The target, a phage tail assembly protein: MTTNTEKKIPTWLTLTDEGVTITLRYPTELNHVKTDKVVMRAPTVRDVRAAGAVSGGDAEKRELQLFSSLTEIPPGDLEGLKVVDYSRVQDGYFRMVEESEL

The starting design, a 74-residue minibinder: HLTKAEAAAKLAETKAEFKAFKKENKDTFDEKRKKLSESEDEGEAKRLFKENKAALQQQMNFLYDIMILKDDAQ

The predicted pose of the binder on its target:
């Protein structure tokens, strides 16, 4: 029987001193290189403000711009990720930022 | 443009709202996010993503606001 152990780190996520590394379920071409892992650095306030400034109030654009800055992957390549892999990038961000709030 | 004191008060309000949001959505949202990130079926993943899109956006908005307000309150 699985114990009620809260929020374990998923096998596809590695926490690092500088941010997170996300393992993709579907390796794909990012920055013209076949990639199976995405490195996302921890955001600064400057990162968040900059993403907001270029997005014209569009929440989806802000998220893509922010993730693009943190991963150094073009927004178009991020939009090309399989949904499961985009959701892993999102969850890595949430876990990284929410962990700092605890 | 908020003063330091106004930003601190707004930060406390926003953190309380975020905590309430997480509590209200905890059982359904957390389970669906986990299922989505581990999905082996692209059709199911697309459906779950579409269903959770608004909640995911709201979570992102809370995190954005909190980070900026923490800076403004310093």
């Amino acid at each position: 029987m699985t114990t009620n152990t809260e929020k374990k780190i998923p096998t596809w996520l590695t926490l690092t001193d500088e941010g997170v590394t996300i393992t993709l379920r579907y390796p794909t071409e990012l920055n013209h290189v076949k990639t199976d892992k995405v490195v996302m650095r921890a955001p600064t306030v400057r990162d968040v403000r900059a993403a907001g400034a270029v997005s014209g109030g569009d929440a989806e654009k802000r998220e893509l711009q922010l993730f693009s800055s943190l991963t150094e992957i073009p927004p178009g390549d991020l939009e090309g990720l399989k949904v499961v892999d985009y959701s892993r990038v999102q969850d890595g961000y949430f876990r990284m930022v929410e962990e700092s709030e605890l | 443009h908020l003063t330091k004191a106004e930003a601190a008060a707004k930060l406390a309000e926003t953190k309380a709202e975020f905590k309430a949001f997480k509590k209200e959505n905890k059982d359904t949202f957390d389970e669906k996010r986990k299922k989505l990130s581990e999905s082996e079926d692209e059709g199911e993943a697309k459906r779950l993503f579409k269903e959770n899109k608004a909640a995911l956006q709201q979570q992102m908005n809370f995190l954005y606001d909190i980070m900026i307000l923490k800076d403004d309150a310093q």

The site was mostly helical, with a nonpolar surface formed by target V45, V48, L66, F67, Y93, F94 and V97. Charged target residues, including R49, E60, R62, D91 and E101, offered polar partners. The binder's second helix supplied most of the contacts, while its first helix and connecting loop reached target S87, D91 and R25. All structures and outcomes described here were computed from models of the interface, not measured.

Round 1 applied K53V+M60L to the starting design, the first incumbent. In the second helix, binder K53 had formed a salt bridge with target E60, and binder M60 had rested against target E63, F67, Y93 and F94. The variant was predicted to engage the target less tightly than the incumbent and was dropped. The valine met target Y86 instead of E60, while the leucine touched target Q90, Y93 and F94 but missed E63 and F67. Either the lost charge pair or leucine's shorter reach could have been responsible.

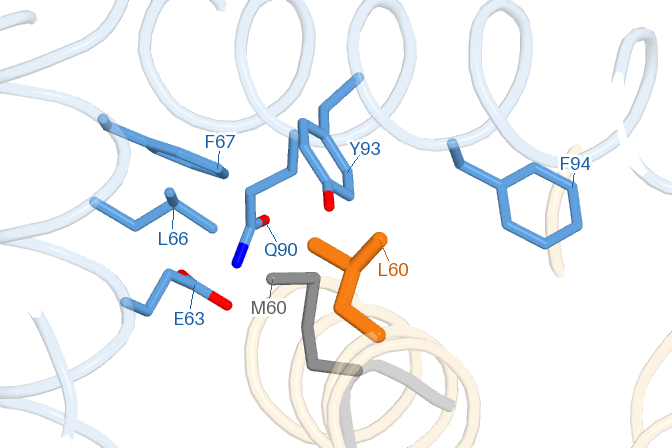
M60L is shown near target F67, Y93 and F94, with the old side chain gray, the new one orange and target residues blue. Throughout, dashed lines are the polar contacts of just the one model drawn; the text goes by what most predictions agree on, which may be fewer bonds.

Round 2 tried A45W+K53F. Binder A45 had sat against target V83, and binder K53 had paired with target E60. Interaction was predicted to be strongly disfavoured, so the incumbent stayed. The variant could not be placed reliably on the target, leaving no contacts to interpret. The bulky rings may have crowded the interface, but neither could be blamed alone.

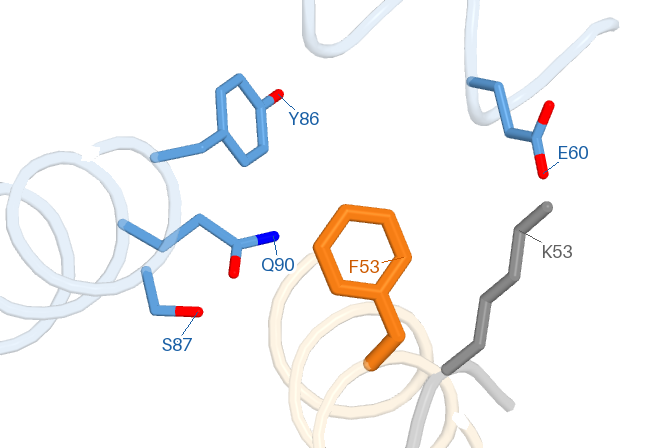
K53F is shown with target E60, Y86, S87 and Q90.

Round 3 tested F18S+M60I. Binder F18, in the first helix, had only grazed target E98, whereas binder M60 had lain among the target's aromatic rings. The pair made for a worse predicted binder and was discarded. The serine had no stable partner, and the isoleucine retained only target E63. As in round 1, a shorter, branched side chain seemed less able than flexible methionine to reach all the rings, though the accompanying edit may also have mattered.

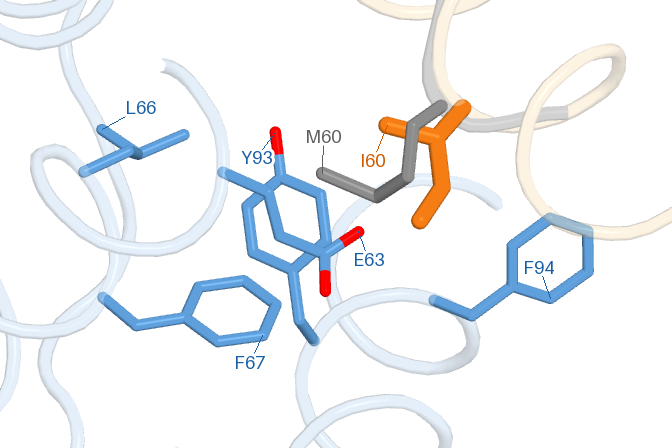
M60I is shown with target E63, F67, Y93 and F94.

Round 4 introduced A12K+N61D. Binder A12, in the first helix, had no lasting target contact, and binder N61, in the second, had hydrogen-bonded to target R62. With these edits, the binder was predicted to bind more strongly, and it became the incumbent. The aspartate formed a salt bridge with target R62, and binder Y64 and K70 gained hydrogen bonds to the backbone of target E63 and E101, respectively. The new lysine found no steady partner, so charge pairing at binder position 61 was a plausible explanation, although the edits were never separated.

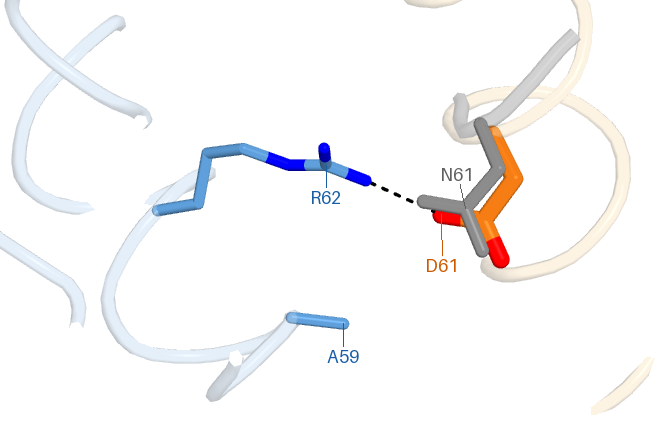
N61D is shown beside target A59 and R62.

Round 5 brought E40K+I68V. Binder E40, in the loop, had formed a salt bridge with target R25, and binder I68 had leaned on target V48 and R49. The modelled grip neither tightened nor loosened appreciably, and the incumbent stayed. The lysine only brushed target R25 and Y26, while the smaller valine kept target R49 but lost V48. The loop's salt bridge therefore appeared dispensable.

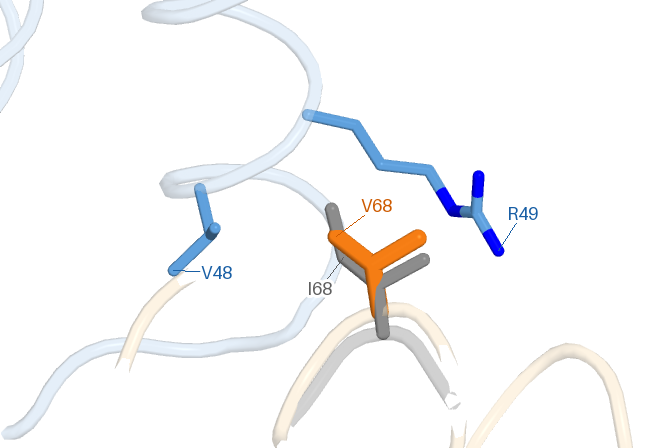
I68V is shown with target V48 and R49.

Round 6 made the single edit K22Q, at a first-helix residue that had lightly touched target E98 and L102. The variant was expected to engage the target about as tightly as the incumbent and was not kept. The glutamine still grazed target E98, consistent with a marginal position. Binder D61 lost its bridge to target R62 without evident cost, a reason for caution about the explanation for round 4.

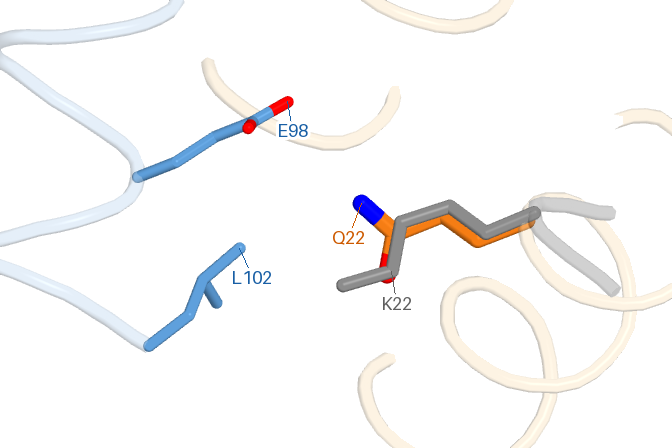
K22Q is shown near target E98 and L102.

Round 7 combined L36M+M67I. Binder L36, in the first helix, had contacted target S87, and binder M67, in the second, had contacted target V45, V48 and E101. Interaction was predicted to be favoured, and both edits were carried forward. The isoleucine kept its predecessor's partners and added target V97. Binder M36 and S37 made backbone hydrogen bonds with target S87, and binder K22 bridged to target E98. A branched, nonpolar side chain may have suited the valine-rich patch, but the first-helix changes could equally have contributed.

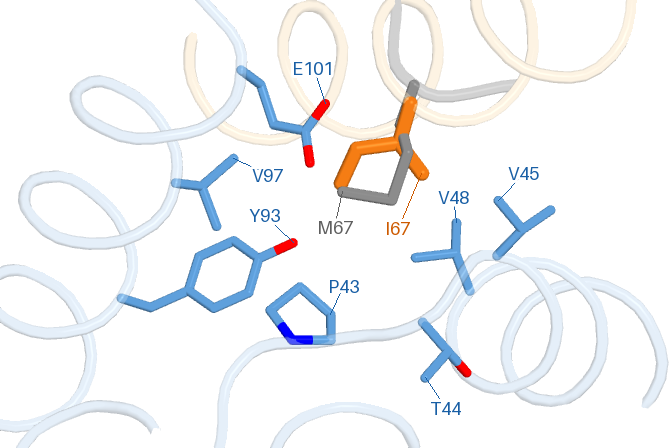
M67I is shown among target V45, V48, V97 and E101.

Round 8 tried E38Y+I66E. Binder E38 had skimmed target W12, V84 and R88, and binder I66 had rested on target L102. The pair made for a far worse predicted binder and was rejected. No dependable bound arrangement emerged. Placing a charge against leucine may have been costly, since a carboxylate gives up water reluctantly, but the large tyrosine could also have interfered.

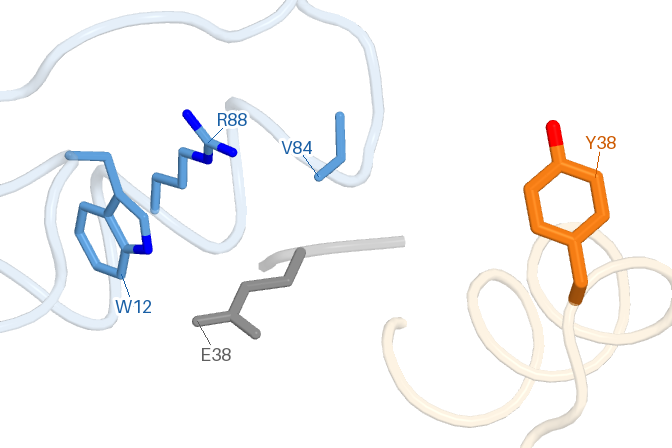
E38Y is shown near target W12, V84 and R88, with the variant laid onto the earlier design's pose.

Round 9 tested K32Y, at a first-helix position with no consistent target contact. Bearing this edit, the binder was predicted to bind more strongly, and it became the incumbent. The tyrosine itself only brushed target S87. Nearby, binder R33 settled against target D91 and binder M36 against target V84 and S87, while the backbone hydrogen bonds to S87 disappeared. The gain belonged to this edit alone, and it probably arose indirectly, through the packing of neighbours.

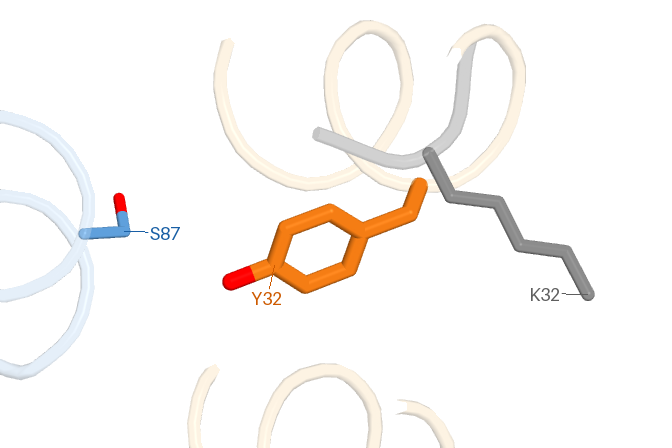
K32Y is shown beside target S87.

Round 10 applied K15L+T28S to the first helix. Binder K15 had lain against target L102, and binder T28 had no regular partner. The computed grip was essentially unchanged, so the incumbent stayed. The leucine made only glancing contact with target L102 and the serine made no steady contact, suggesting that neither position contributed much.

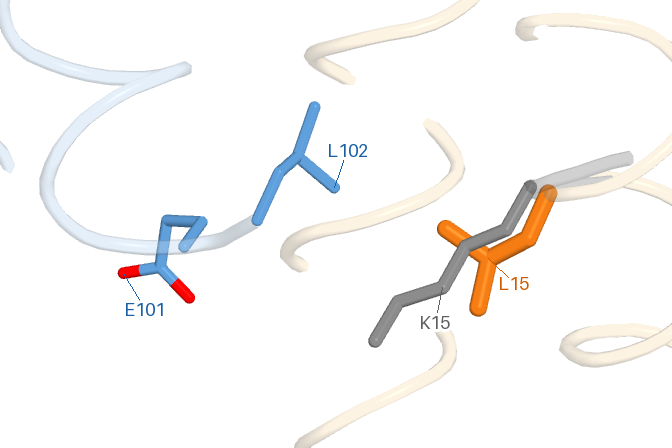
K15L is shown with target E101 and L102.

Round 11 made the edit D72E near the binder's C terminus, where the aspartate had paired with target R49. The variant was predicted to engage about as tightly as the incumbent and was set aside. Glutamate preserved the salt bridge, so either length of acidic side chain apparently served.

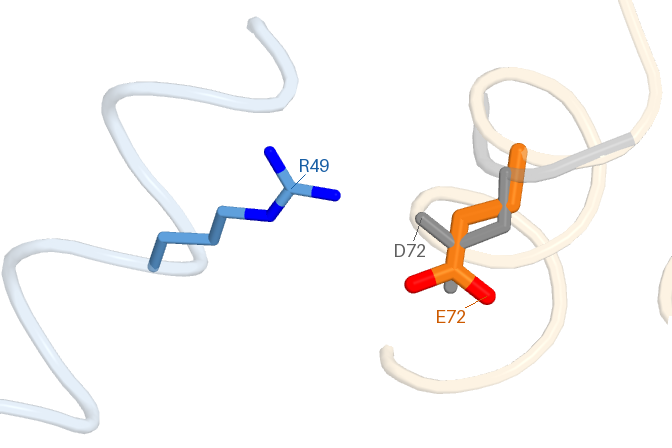
D72E is shown beside target R49.

Round 12 tested K15L+L63I. Binder K15 had touched target L102, and binder L63 had nestled against target F94, V97 and E98. Predicted interaction was largely unaffected, and neither edit was kept. The new leucine had no stable contact, while the isoleucine held target F94 and V97 and exchanged E98 for Y93. Preserved nonpolar packing may have made up for losses nearby, including the hydrogen bond from binder Q59 to target E98.

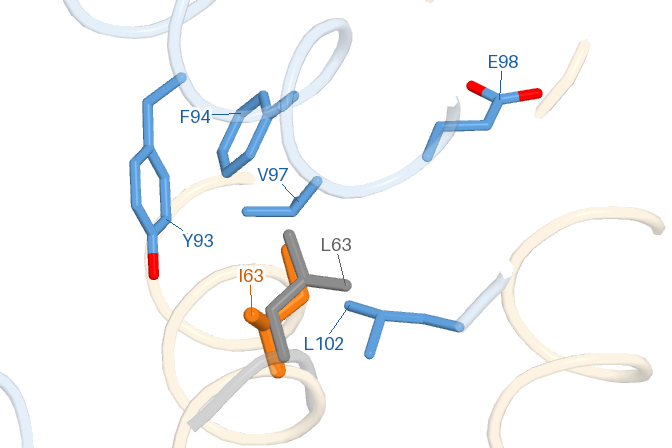
L63I is shown among target Y93, F94, V97 and E98.

Round 13 introduced E42Q early in the second helix. The glutamate had contacted target K82 and V83 and hydrogen-bonded to the latter's backbone. The edit made for a practically unchanged binder in the prediction, and the incumbent stayed. The glutamine hydrogen-bonded to target Y26 instead, and binder Y32 to target S87, in what looked like an even trade.

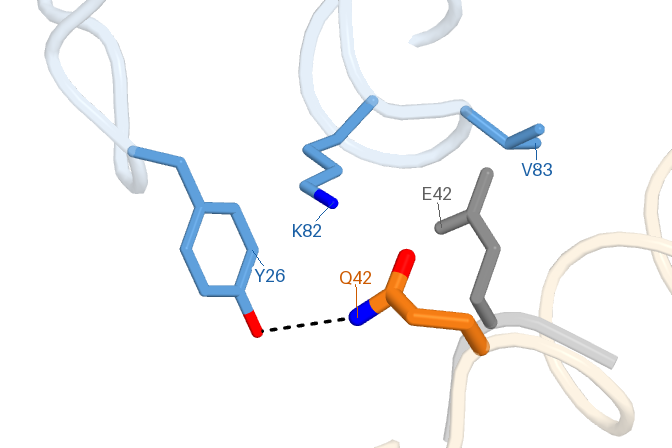
E42Q is shown with target Y26, K82 and V83.

Round 14 combined K15T+M60F. Binder K15 had rested on target L102, and binder M60 on target E63, F67, Y93 and F94. The variant was predicted to bind with about the same strength and was not adopted. The threonine grazed target L102, while the phenylalanine kept all of methionine's partners and added target R62 and L66. However, binder Y64 lost target L66 and binder L56 lost target F94, so the ring may simply have redistributed the packing.

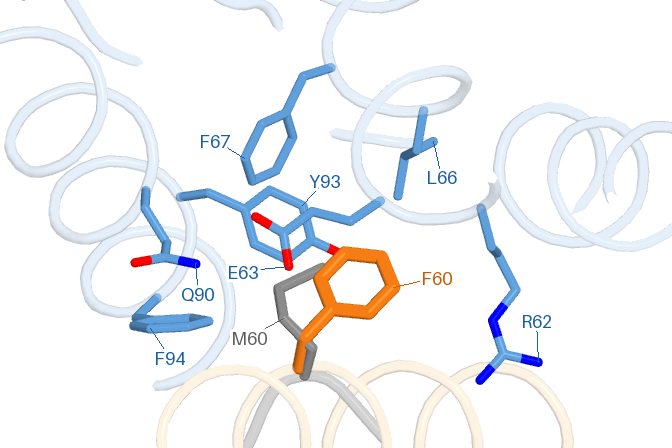
M60F is shown among target R62, L66, F67, Y93 and F94.

Round 15 tried E42N, again replacing the glutamate that lay against target K82 and V83. The modelled grip stayed about level, and the incumbent remained. Asparagine kept the contact with target K82 and the hydrogen bond to the backbone of target V83. Together with round 13, this suggested that the position did not need a negative charge.

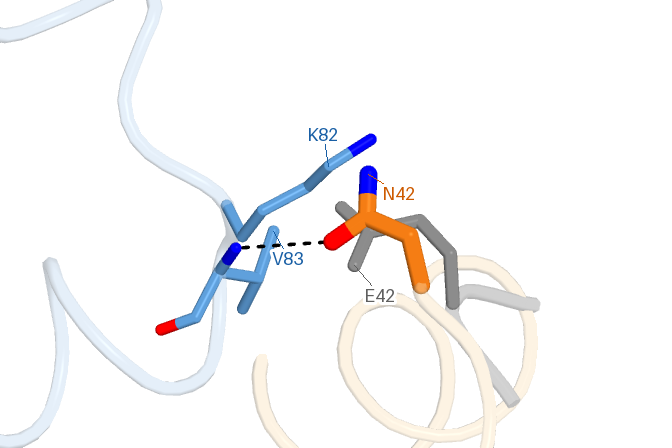
E42N is shown beside target K82 and V83.

Round 16 tested R33T+K53M. Binder R33 and K53 had formed salt bridges with target D91 and E60, respectively. The variant was expected to engage about as tightly as the incumbent and was not kept. The threonine had no lasting contact, and the methionine scarcely reached target E60. Salt bridges often yield little once the cost of shedding water is paid, which may explain the tolerance. It also suggested that losing the lysine's charge was not enough to explain rounds 1 and 2.

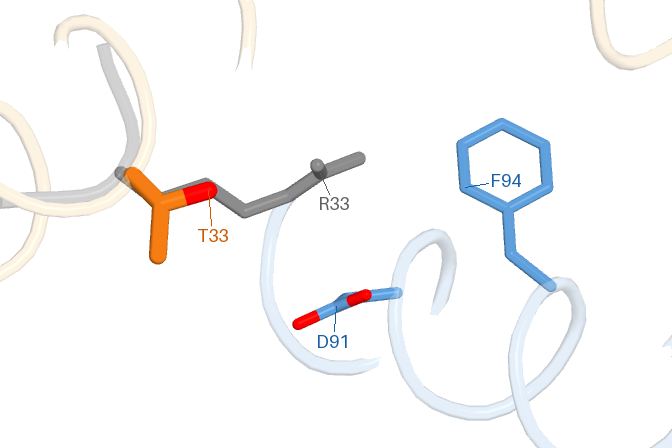
R33T is shown with target D91 and F94.

The best design overall came from round 9, carried A12K+K32Y+L36M+N61D+M67I, and was predicted to bind far better than the start, with a confidently modelled interface.

Its sequence: HLTKAEAAAKLKETKAEFKAFKKENKDTFDEYRKKMSESEDEGEAKRLFKENKAALQQQMDFLYDIIILKDDAQ

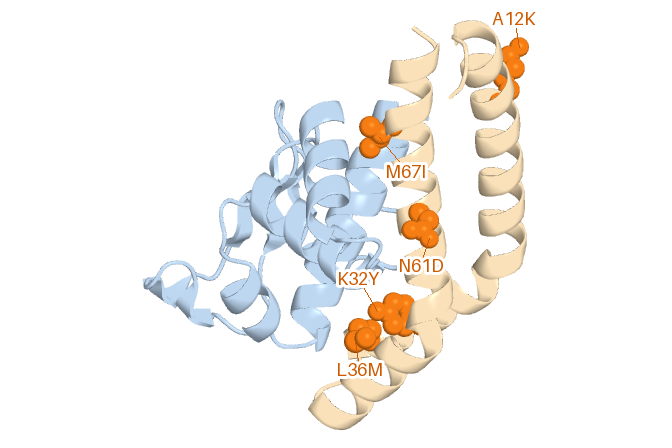
The whole final complex is shown with the target pale blue, the binder pale orange and side chains that differ from the start as orange spheres.

The predictions favoured a binder whose second helix laid a nonpolar face, built from L56, M60, L63, Y64, I67 and I68, across the target's aromatic and valine-rich surface. Binder position 60 appeared to need the reach of methionine or phenylalanine, while position 63 accepted leucine or isoleucine. Binder A45 and F49 covered target V83. Tyrosine at binder position 32 helped on its own, whereas methionine at 36 and isoleucine at 67 were favoured as a pair.

Around this core, the favoured design set acidic binder residues 61, 71 and 72 opposite target R62 and R49, and binder K70 opposite target E101, although several salt bridges elsewhere, and that of position 61, could be lost at little predicted cost. On the evidence of paired edits, the features to avoid were shorter, branched side chains at binder position 60, large aromatics at 45 and 53 together, and an acid at 66 combined with tyrosine at 38.